Student: How does a nanobody hold a site where greasy valine, leucine and methionine side chains lie beside loops offering polar groups for hydrogen bonds? The target is the copper chaperone PCu(A)C from a Gammaproteobacteria bacterium.

Target sequence: MNTIRSYLKYFVIILIGFQGSLVHSFMSGVEKEKDGGQKLEITSGVIHMGPKSVNVFAGYGVFENNSDKNIEIYKLTSPVFDKTEIHSTKISNSGTAKMIKLESLLIPADKNVKLNHGAKHVMFLGKRRDLKIGEIIKVVAYDRNEIRYMLHFKVIDPRDSNKHSDHHHHAH

Starting nanobody: EVQLVESGGGLVQAGGSLRLSCAASGSIPGIFAMGWYRQAPGKQRVVVASIYSFGYIFYSNSVKGRFTISRDNAKNTVYLQMNSLKPEDTAVYYCWLSLFPFLEYWGQGTQVTVSS

A model of the two together, with the target as the first chain:
């Protein structure tokens, strides 16, 4: 089944980076975002850096719903991009896959939803500034109850595998 | 092996219009994006406009409302309609094409000169 997702590789996806370390940052003064951050998190959140000439970016990671209620995300925002959307791959009647913008993403109670190439992913559209490898991009997710969640995505270069300095070998 | 063939550049008076065209030739399995970049004398090449396969269109702030990018998917051709041209738009304009994952192709460039 995993190999069937090969069309997404043709259409969009920069190769997967290896690691994600999430650094939790506090947003003091934003009460709803703090409370939302406790219930929904993203682990291994990454943004794949493409060539400088490309103004769209793919985001991956794992949504974790640590609550006993379903969370349905209908909106994402970031000050770094004009638009932030959730996309999925759909296979047409001709067997051709294409990206489809999703109206929402359901993360069931106590479940995880993985974002990866060939499946559901975030698309960051229209960078307002250049990105730097290693920087953390803040994204706000809004659920259907208007609860807000602060998410963090690390910018990586999937082509370049971080040859040294940024990674000590596997810590554990 | 993708080739980009540009046309439509030239000399025009301020306030005038030009339409650039760029056709991609060869067997192209899937174009991720096409667009236009420009390089003025002594400056870096910068984006003018780009159009992505999923429908997203980007314009630089300096051209919004004056330039329109469009694409004919059947011909793998991208167009740039340039209206209300200003002397500051004088540059070499390059066609750009992006394929998954990091393959890019650039045209030879076409000169656009806007006289006062």
């Amino acid at each position: 089944m995993n190999t069937i997702r090969s069309y997404l590789k043709y259409f969009v996806i920069i190769l997967i980076g290896f690691q994600g370390s999430l650094v939790h940052s506090f947003m003091s003064g934003v009460e709803k975002e703090k409370d939302g951050g406790q219930k929904l998190e993203i682990t291994s959140g990454v943004i794949h850096m493409g060539p400088k000439s490309v103004n769209v970016f793919a985001g991956y990671g794992v949504f974790e719903n640590n609550s006993d209620k379903n969370i349905e995300i209908y909106k994402l925002t970031s000050p770094v991009f004009d638009k932030t959307e959730i996309h999925s791959t759909k296979i047409s009647n001709s067997g051709t896959a294409k990206m489809i913008k999703l109206e929402s993403l359901l993360i069931p109670a106590d479940k995880n939803v993985k974002l990866n190439h060939g499946a559901k992913h975030v698309m960051f559209l229209g960078k307002r500034r250049d990105l730097k490898i290693g920087e953390i991009i803040k994204v706000v997710a809004y659920d259907r109850n208007e609860i807000r969640y602060m998410l963090h995505f690390k910018v990586i270069d999937p082509r370049d595998s971080n040859k040294h300095s940024d990674h000590h070998h596997h810590a554990h | 092996e993708v080739q980009l063939v540009e046309s439509g550049g030239g000399l025009v008076q301020a306030g005038g219009s030009l339409r650039l065209s760029c056709a991609a030739s060869g067997s192209i399995p899937g174009i991720f994006a096409m667009g236009w970049y420009r390089q003025a004398p002594g400056k870096q090449r910068v984006v003018v406009a780009s159009i992505y396969s999923f429908g997203y269109i980007f314009y630089s702030n300096s051209v919004k409302g004056r330039f329109t990018i469009s694409r004919d998917n059947a011909k793998n051709t991208v167009y740039l309609q340039m209206n209300s041209l200003k002397p500051e738009d004088t540059a070499v304009y390059y066609c750009w094409l992006s394929l998954f994952p990091f393959l890019e192709y650039w045209g030879q460039g076409t000169q656009v000169t806007v006289s006062s």

Tutor: It has to match both chemistries and their shape. None of these binders has been made or tested; structures and binding effects alike are computed. Numbering runs sequentially along each chain, without an antibody scheme, and the template is the best design so far.

Student: Could leucine in place of Phe54, with glycine in place of Phe58, boost binding? In the binder's CDR2 loop, Phe54 rests against target Val56, His87, Met99, Met123 and Leu125, and Phe58 against Asn55 and Gly126.

Tutor: No, predicted binding falls sharply, and no reliable pose emerges. Removing two rings probably sacrifices much nonpolar contact, though neither mutation can be blamed alone.

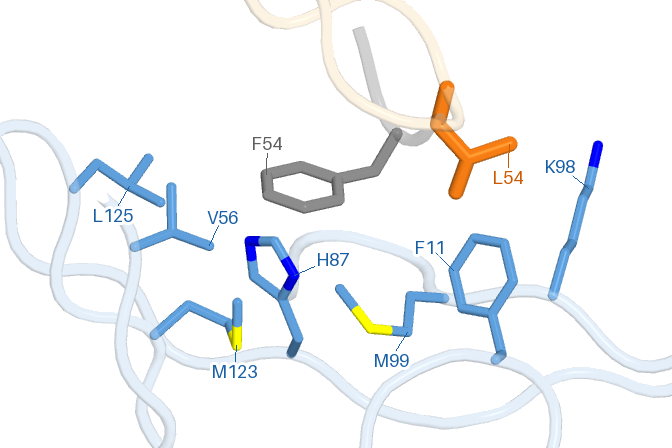
Leucine (orange) in place of Phe54 (gray), overlaid on the template's pose, with target residues including Val56, His87, Met99 and Met123 in blue. These views use one predicted model apiece and draw its polar contacts as dashes; a bond that most other predictions lack is treated as absent in the text.

Student: In CDR3, Phe102 touches target Gly50, Pro51, Pro158 and Arg159, while Glu104 hydrogen-bonds to target Ser53. How would you characterise glutamine in place of Phe102 with asparagine in place of Glu104?

Tutor: Greatly impaired binding is predicted, with the nanobody's placement uncertain. Glutamine may be a poor substitute for a ring against prolines, and asparagine may fall short of the serine.

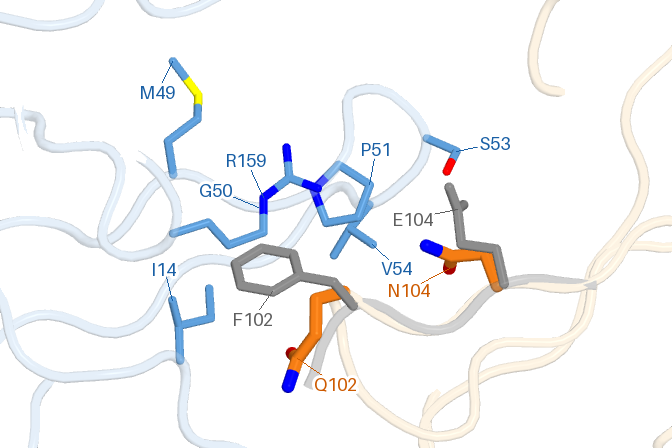
Glutamine and asparagine in place of Phe102 and Glu104, overlaid on the template's pose near target Pro51, Ser53 and Arg159.

Student: Binder Tyr52, in CDR2, hydrogen-bonds to the backbone of target Asn55 and leans on Val56. Explain what asparagine in place of Tyr52 does.

Tutor: It severely impairs modelled binding, leaving no trustworthy pose. Asparagine can form hydrogen bonds, but probably lacks the length to make this one while covering the valine.

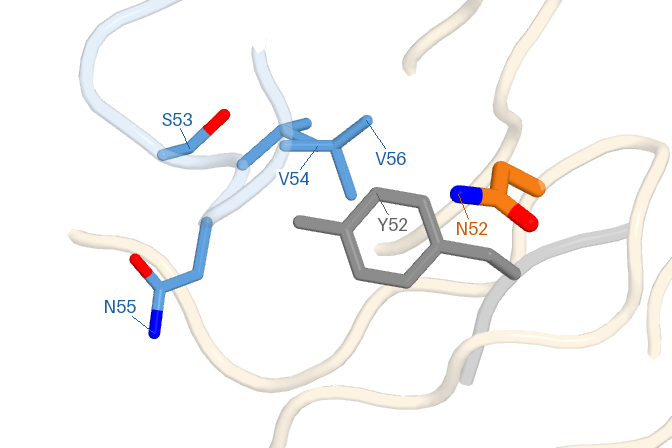
Asparagine in place of Tyr52, beside target Asn55 and Val56.

Student: The binder's own Ser53, in CDR2, and Phe100, in CDR3, make no lasting target contact. Is a design with tyrosine in place of each going to bind worse?

Tutor: Yes, far worse by prediction, with no dependable pose. The contacts don't explain this, and the two mutations' effects cannot be separated.

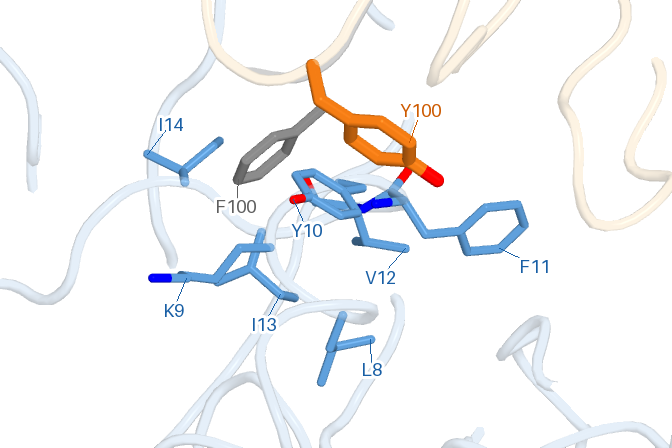
Tyrosine in place of Phe100, overlaid on the template's pose, with target Leu8 through Ile14.

Student: Does histidine in place of both Phe102 and Glu104 improve recognition? These are the ring against the target's prolines and the acid bonded to its Ser53.

Tutor: No, computed recognition worsens greatly, and the pose is unresolved. Histidine is smaller and more polar than phenylalanine and lacks glutamate's negative charge, so either role could suffer.

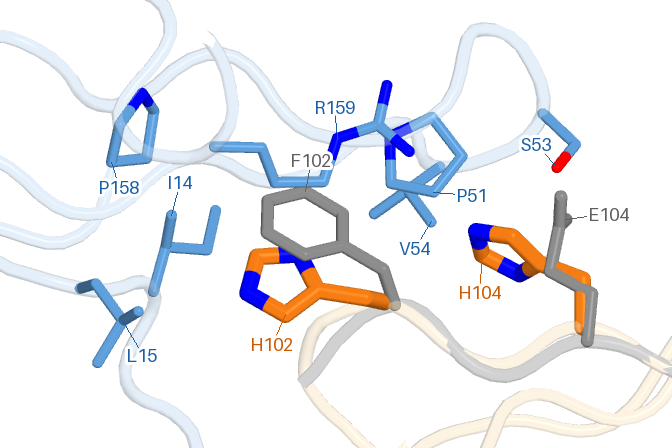
Histidines in place of Phe102 and Glu104, overlaid on the template's pose near target Pro51, Ser53 and Pro158.

Student: Ser98 in CDR3 only grazes target Val54. Is glutamine in place of Ser98 expected to increase affinity?

Tutor: No, a large decrease is expected, with no convincing placement. There is little contact to lose, so perhaps the longer side chain simply lacks room.

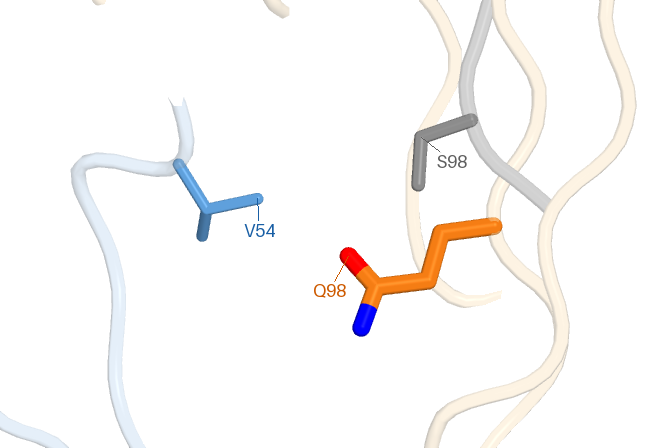
Glutamine in place of Ser98, beside target Val54.

Student: Could glutamate in place of both binder Tyr52 and Ser53 strengthen binding? Only the tyrosine has steady partners, target Asn55 and Val56.

Tutor: No, it likely weakens binding greatly, and the predicted pose is unreliable. Charged carboxylates probably suit the valine's surroundings poorly, although losing the tyrosine might be enough.

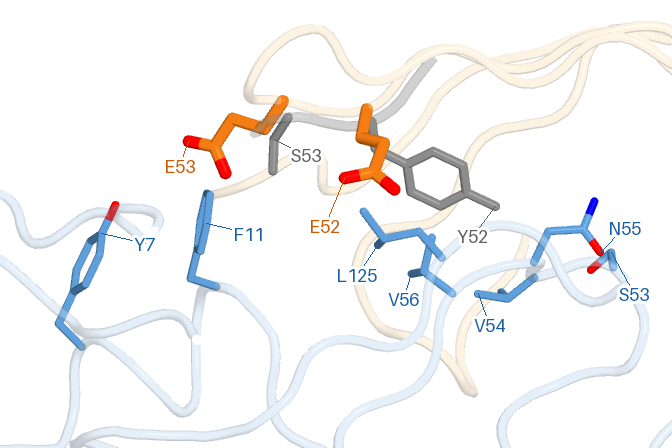
Glutamates in place of binder Tyr52 and Ser53, overlaid on the template's pose near target Asn55, Val56 and Leu125.

Student: Characterise the outcome of threonine in place of Tyr52, which again removes the ring meeting target Asn55 and Val56.

Tutor: Impaired binding is predicted. Threonine merely brushes target Val54 and Val56, and the pose shifts. Binder Phe32 gains target Met123, and binder Val47 gains target Ser53. Binder Tyr37 moves its hydrogen bond from that serine's backbone to its side chain, while binder Trp96 loses the serine altogether. The new contacts apparently cannot repay the losses.

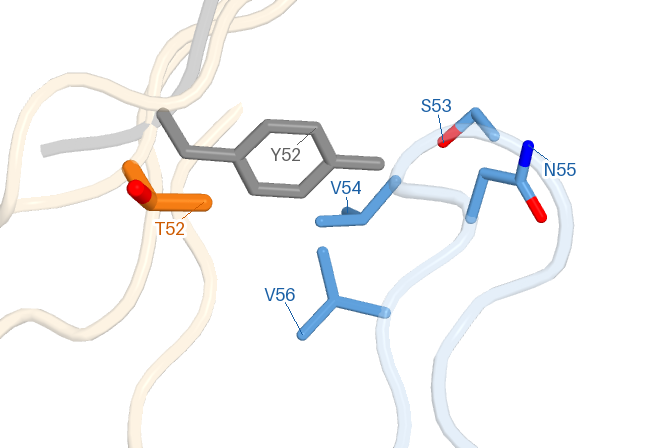
Threonine in place of Tyr52, with target Ser53 through Val56.

Student: Explain what aspartate in place of Glu104, the binder's acidic partner for target Ser53, does to binding.

Tutor: It impairs predicted binding severely, and no clear pose remains. The charge is the same but the chain is one carbon shorter, suggesting that reach and geometry matter here.

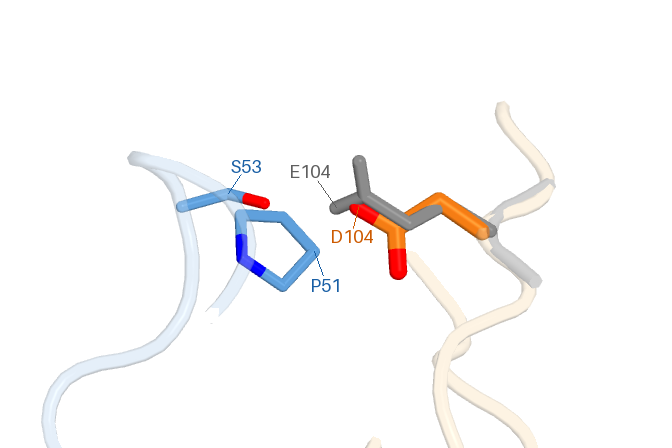
Aspartate in place of Glu104, overlaid on the template's pose near target Pro51 and Ser53.

Student: Is the design with asparagine in place of Phe100 going to bind worse? That binder ring has no steady target partner.

Tutor: No, it is predicted to bind better, and it becomes the template. Asparagine finds no steady partner either, and binder Trp96 loses its hydrogen bond to target Ser53, so contacts don't explain the gain. An effect on CDR3's shape is one possibility.

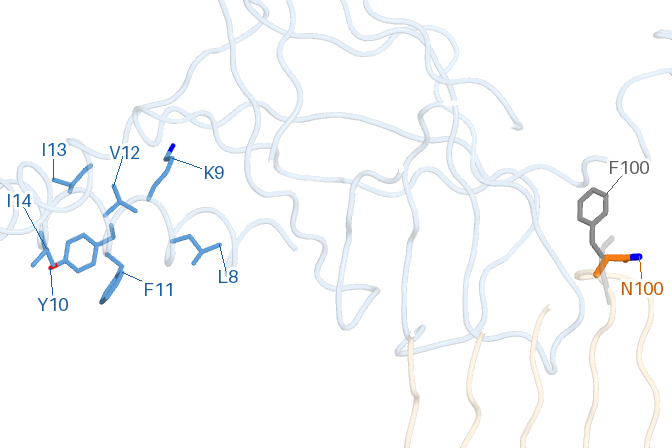
Asparagine in place of Phe100, with target Leu8 through Ile14.

Student: In this template, binder Phe58 lies against target Gly126. Does asparagine in place of Phe58 confer improved recognition?

Tutor: No, modelled recognition worsens. Asparagine only skims target Asn55, and probably covers the loop less well than a broad ring.

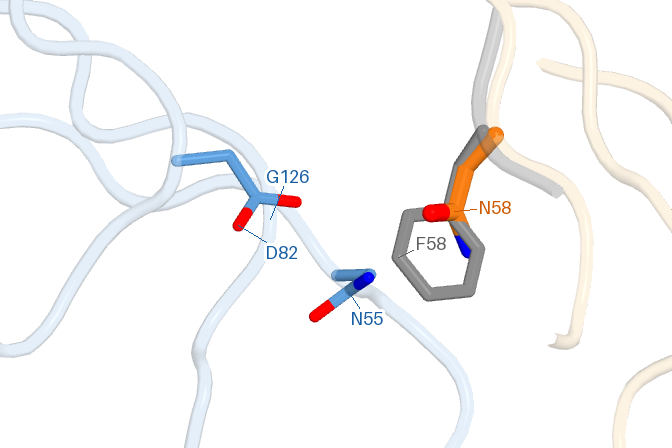
Asparagine in place of Phe58, with target Asn55, Asp82 and Gly126.

Student: Is lysine in place of Tyr52 expected to raise affinity? The tyrosine still bonds to target Asn55's backbone and touches Val56.

Tutor: No, a steep drop is expected, without a credible pose. Lysine has length, but presumably cannot imitate a rigid ring carrying a well-placed hydroxyl.

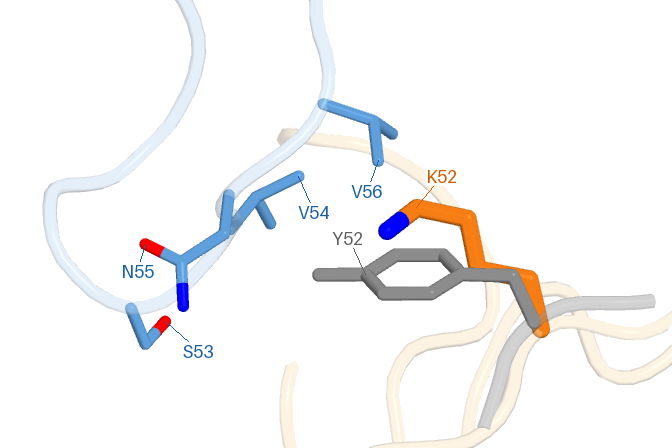
Lysine in place of Tyr52, overlaid on the template's pose near target Asn55 and Val56.

Student: Could leucine in place of Phe54, with serine in place of Tyr56, boost binding? Phe54 covers the patch around target Met99 and Met123. Its CDR2 neighbour Tyr56 touches target Val56, Leu125 and Gly126, hydrogen-bonding to the glycine's backbone.

Tutor: No, computed binding is much weaker, and placement is uncertain. Both side chains shrink, probably uncovering nonpolar surface. Leucine again has a companion mutation, so its own cost is unknown.

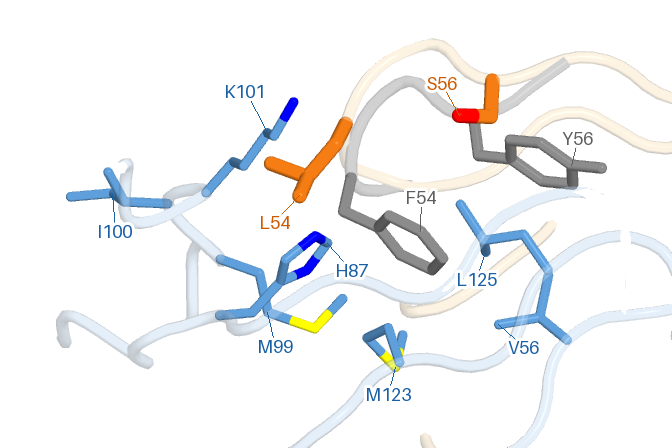
Leucine and serine in place of Phe54 and Tyr56, with target Val56, His87, Met99, Met123 and Leu125.

Student: In CDR3, Pro101 lightly touches target Pro51 and Val54, and Leu103 has no lasting contact. Characterise phenylalanine in place of Pro101 with threonine in place of Leu103.

Tutor: Improved binding is predicted, and both mutations join Asn100 in the template. Phe101 settles against target Val56, Phe57, Ala58, Met99 and Met123, while Thr103 grazes target Pro51 and Val54. Binder Phe32 gains target Met99, and Trp96 regains its bond to target Ser53. Binder Phe102 trades target Pro51 and Arg159 for His48, and Phe58 leaves target Gly126. Fuller coverage of the nonpolar patch is a plausible reason, though neither mutation is seen alone.

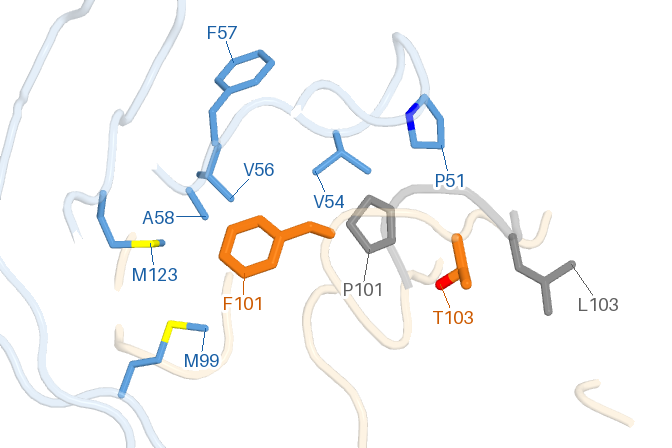
Phenylalanine and threonine in place of Pro101 and Leu103, with target Pro51, Val54, Val56, Phe57, Met99 and Met123.

Student: Besides making that bond, Trp96 in CDR3 presses against target Ser53 and Val54. Explain what glutamate in place of Trp96 does.

Tutor: It greatly impairs predicted binding, leaving the pose in doubt. Glutamate could accept a hydrogen bond, but probably brings an unwelcome charge where the large ring supplies packing.

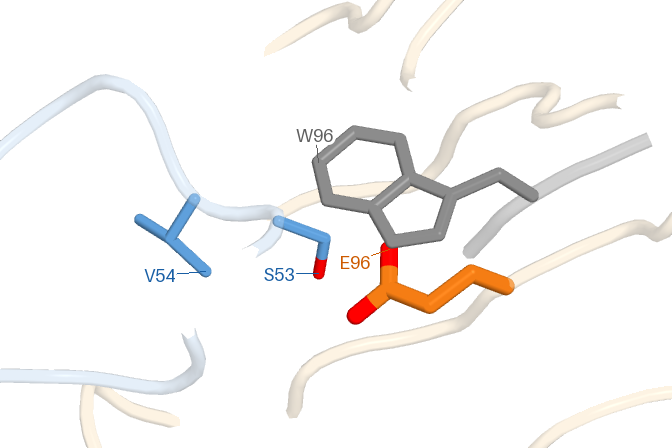
Glutamate in place of Trp96, beside target Ser53 and Val54.

Student: Does asparagine in place of Tyr56, with valine in place of Ser98, improve recognition? Binder Tyr56 meets target Val56, Leu125 and the Gly126 backbone, while Ser98 just brushes target Val54.

Tutor: No, modelled recognition is far worse, with no secure pose. Asparagine may fail to span the tyrosine's contacts, or branched valine may crowd the serine's space, or both.

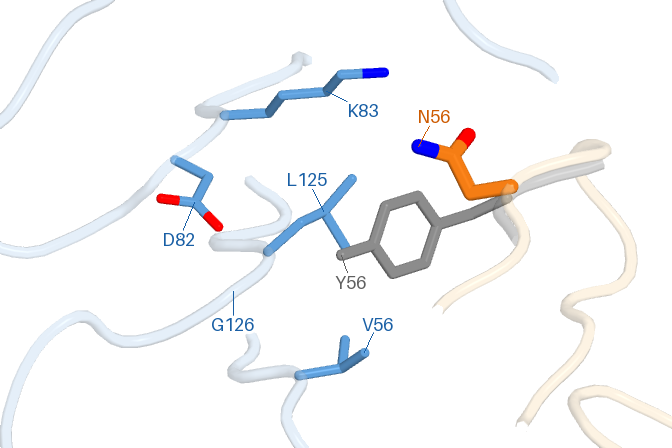
Asparagine in place of Tyr56, with target Val56, Leu125 and Gly126.

Student: Is histidine in place of Trp96 expected to increase affinity? The tryptophan covers target Ser53 and Val54 and hydrogen-bonds to the serine.

Tutor: No, a large decrease is expected. Histidine keeps the hydrogen bond but loses the packing. Binder Phe58 regains target Gly126, and Phe102 loses target His48. This suggests that tryptophan's broad surface matters beyond its hydrogen bond.

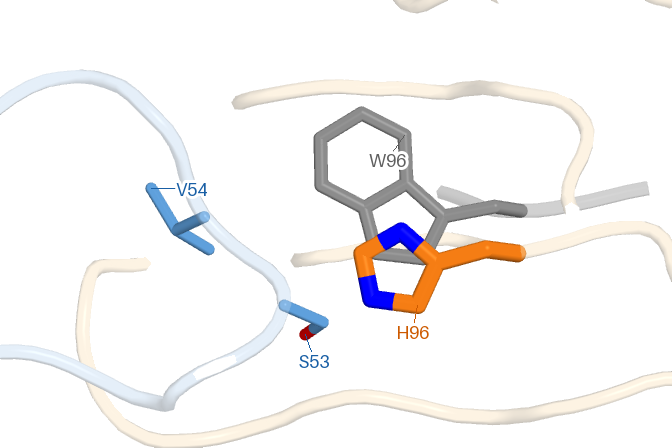
Histidine in place of Trp96, beside target Ser53 and Val54.

Student: Which design is best overall?

Tutor: The one with asparagine in place of Phe100, phenylalanine in place of Pro101 and threonine in place of Leu103. It is predicted to bind far better than the starting nanobody, with a confidently modelled interface.

Its sequence: EVQLVESGGGLVQAGGSLRLSCAASGSIPGIFAMGWYRQAPGKQRVVVASIYSFGYIFYSNSVKGRFTISRDNAKNTVYLQMNSLKPEDTAVYYCWLSLNFFTEYWGQGTQVTVSS

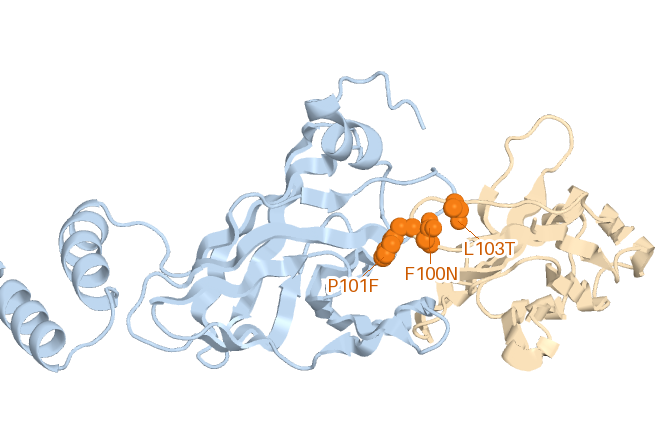
The whole final complex, with the target pale blue, the binder pale orange and the mutated side chains as orange spheres.

Student: What does this target want from a binder?

Tutor: The predictions favor aromatic rings over the nonpolar patch of target Val56, Met99, Met123 and Leu125, supplied by binder Phe32, Phe54 and Phe101. Binder Tyr52 and Tyr56 add both packing and hydrogen bonds, to the backbones of target Asn55 and Gly126 respectively. Binder Phe102 covers target His48, Gly50 and Pro158.

Target Ser53 is the polar anchor, hydrogen-bonded by binder Tyr37, Trp96 and Glu104 and flanked by Trp106. The roles of Phe32 and the framework residues Tyr37 and Trp106 rest on modelled contacts alone.

On the binder, the predictions also favor a small serine at 98, asparagine over phenylalanine at 100, and phenylalanine over asparagine at 58. They argue against shortening Glu104, and against trading Tyr52 or Trp96 for smaller polar or charged side chains, even ones that can still form a hydrogen bond.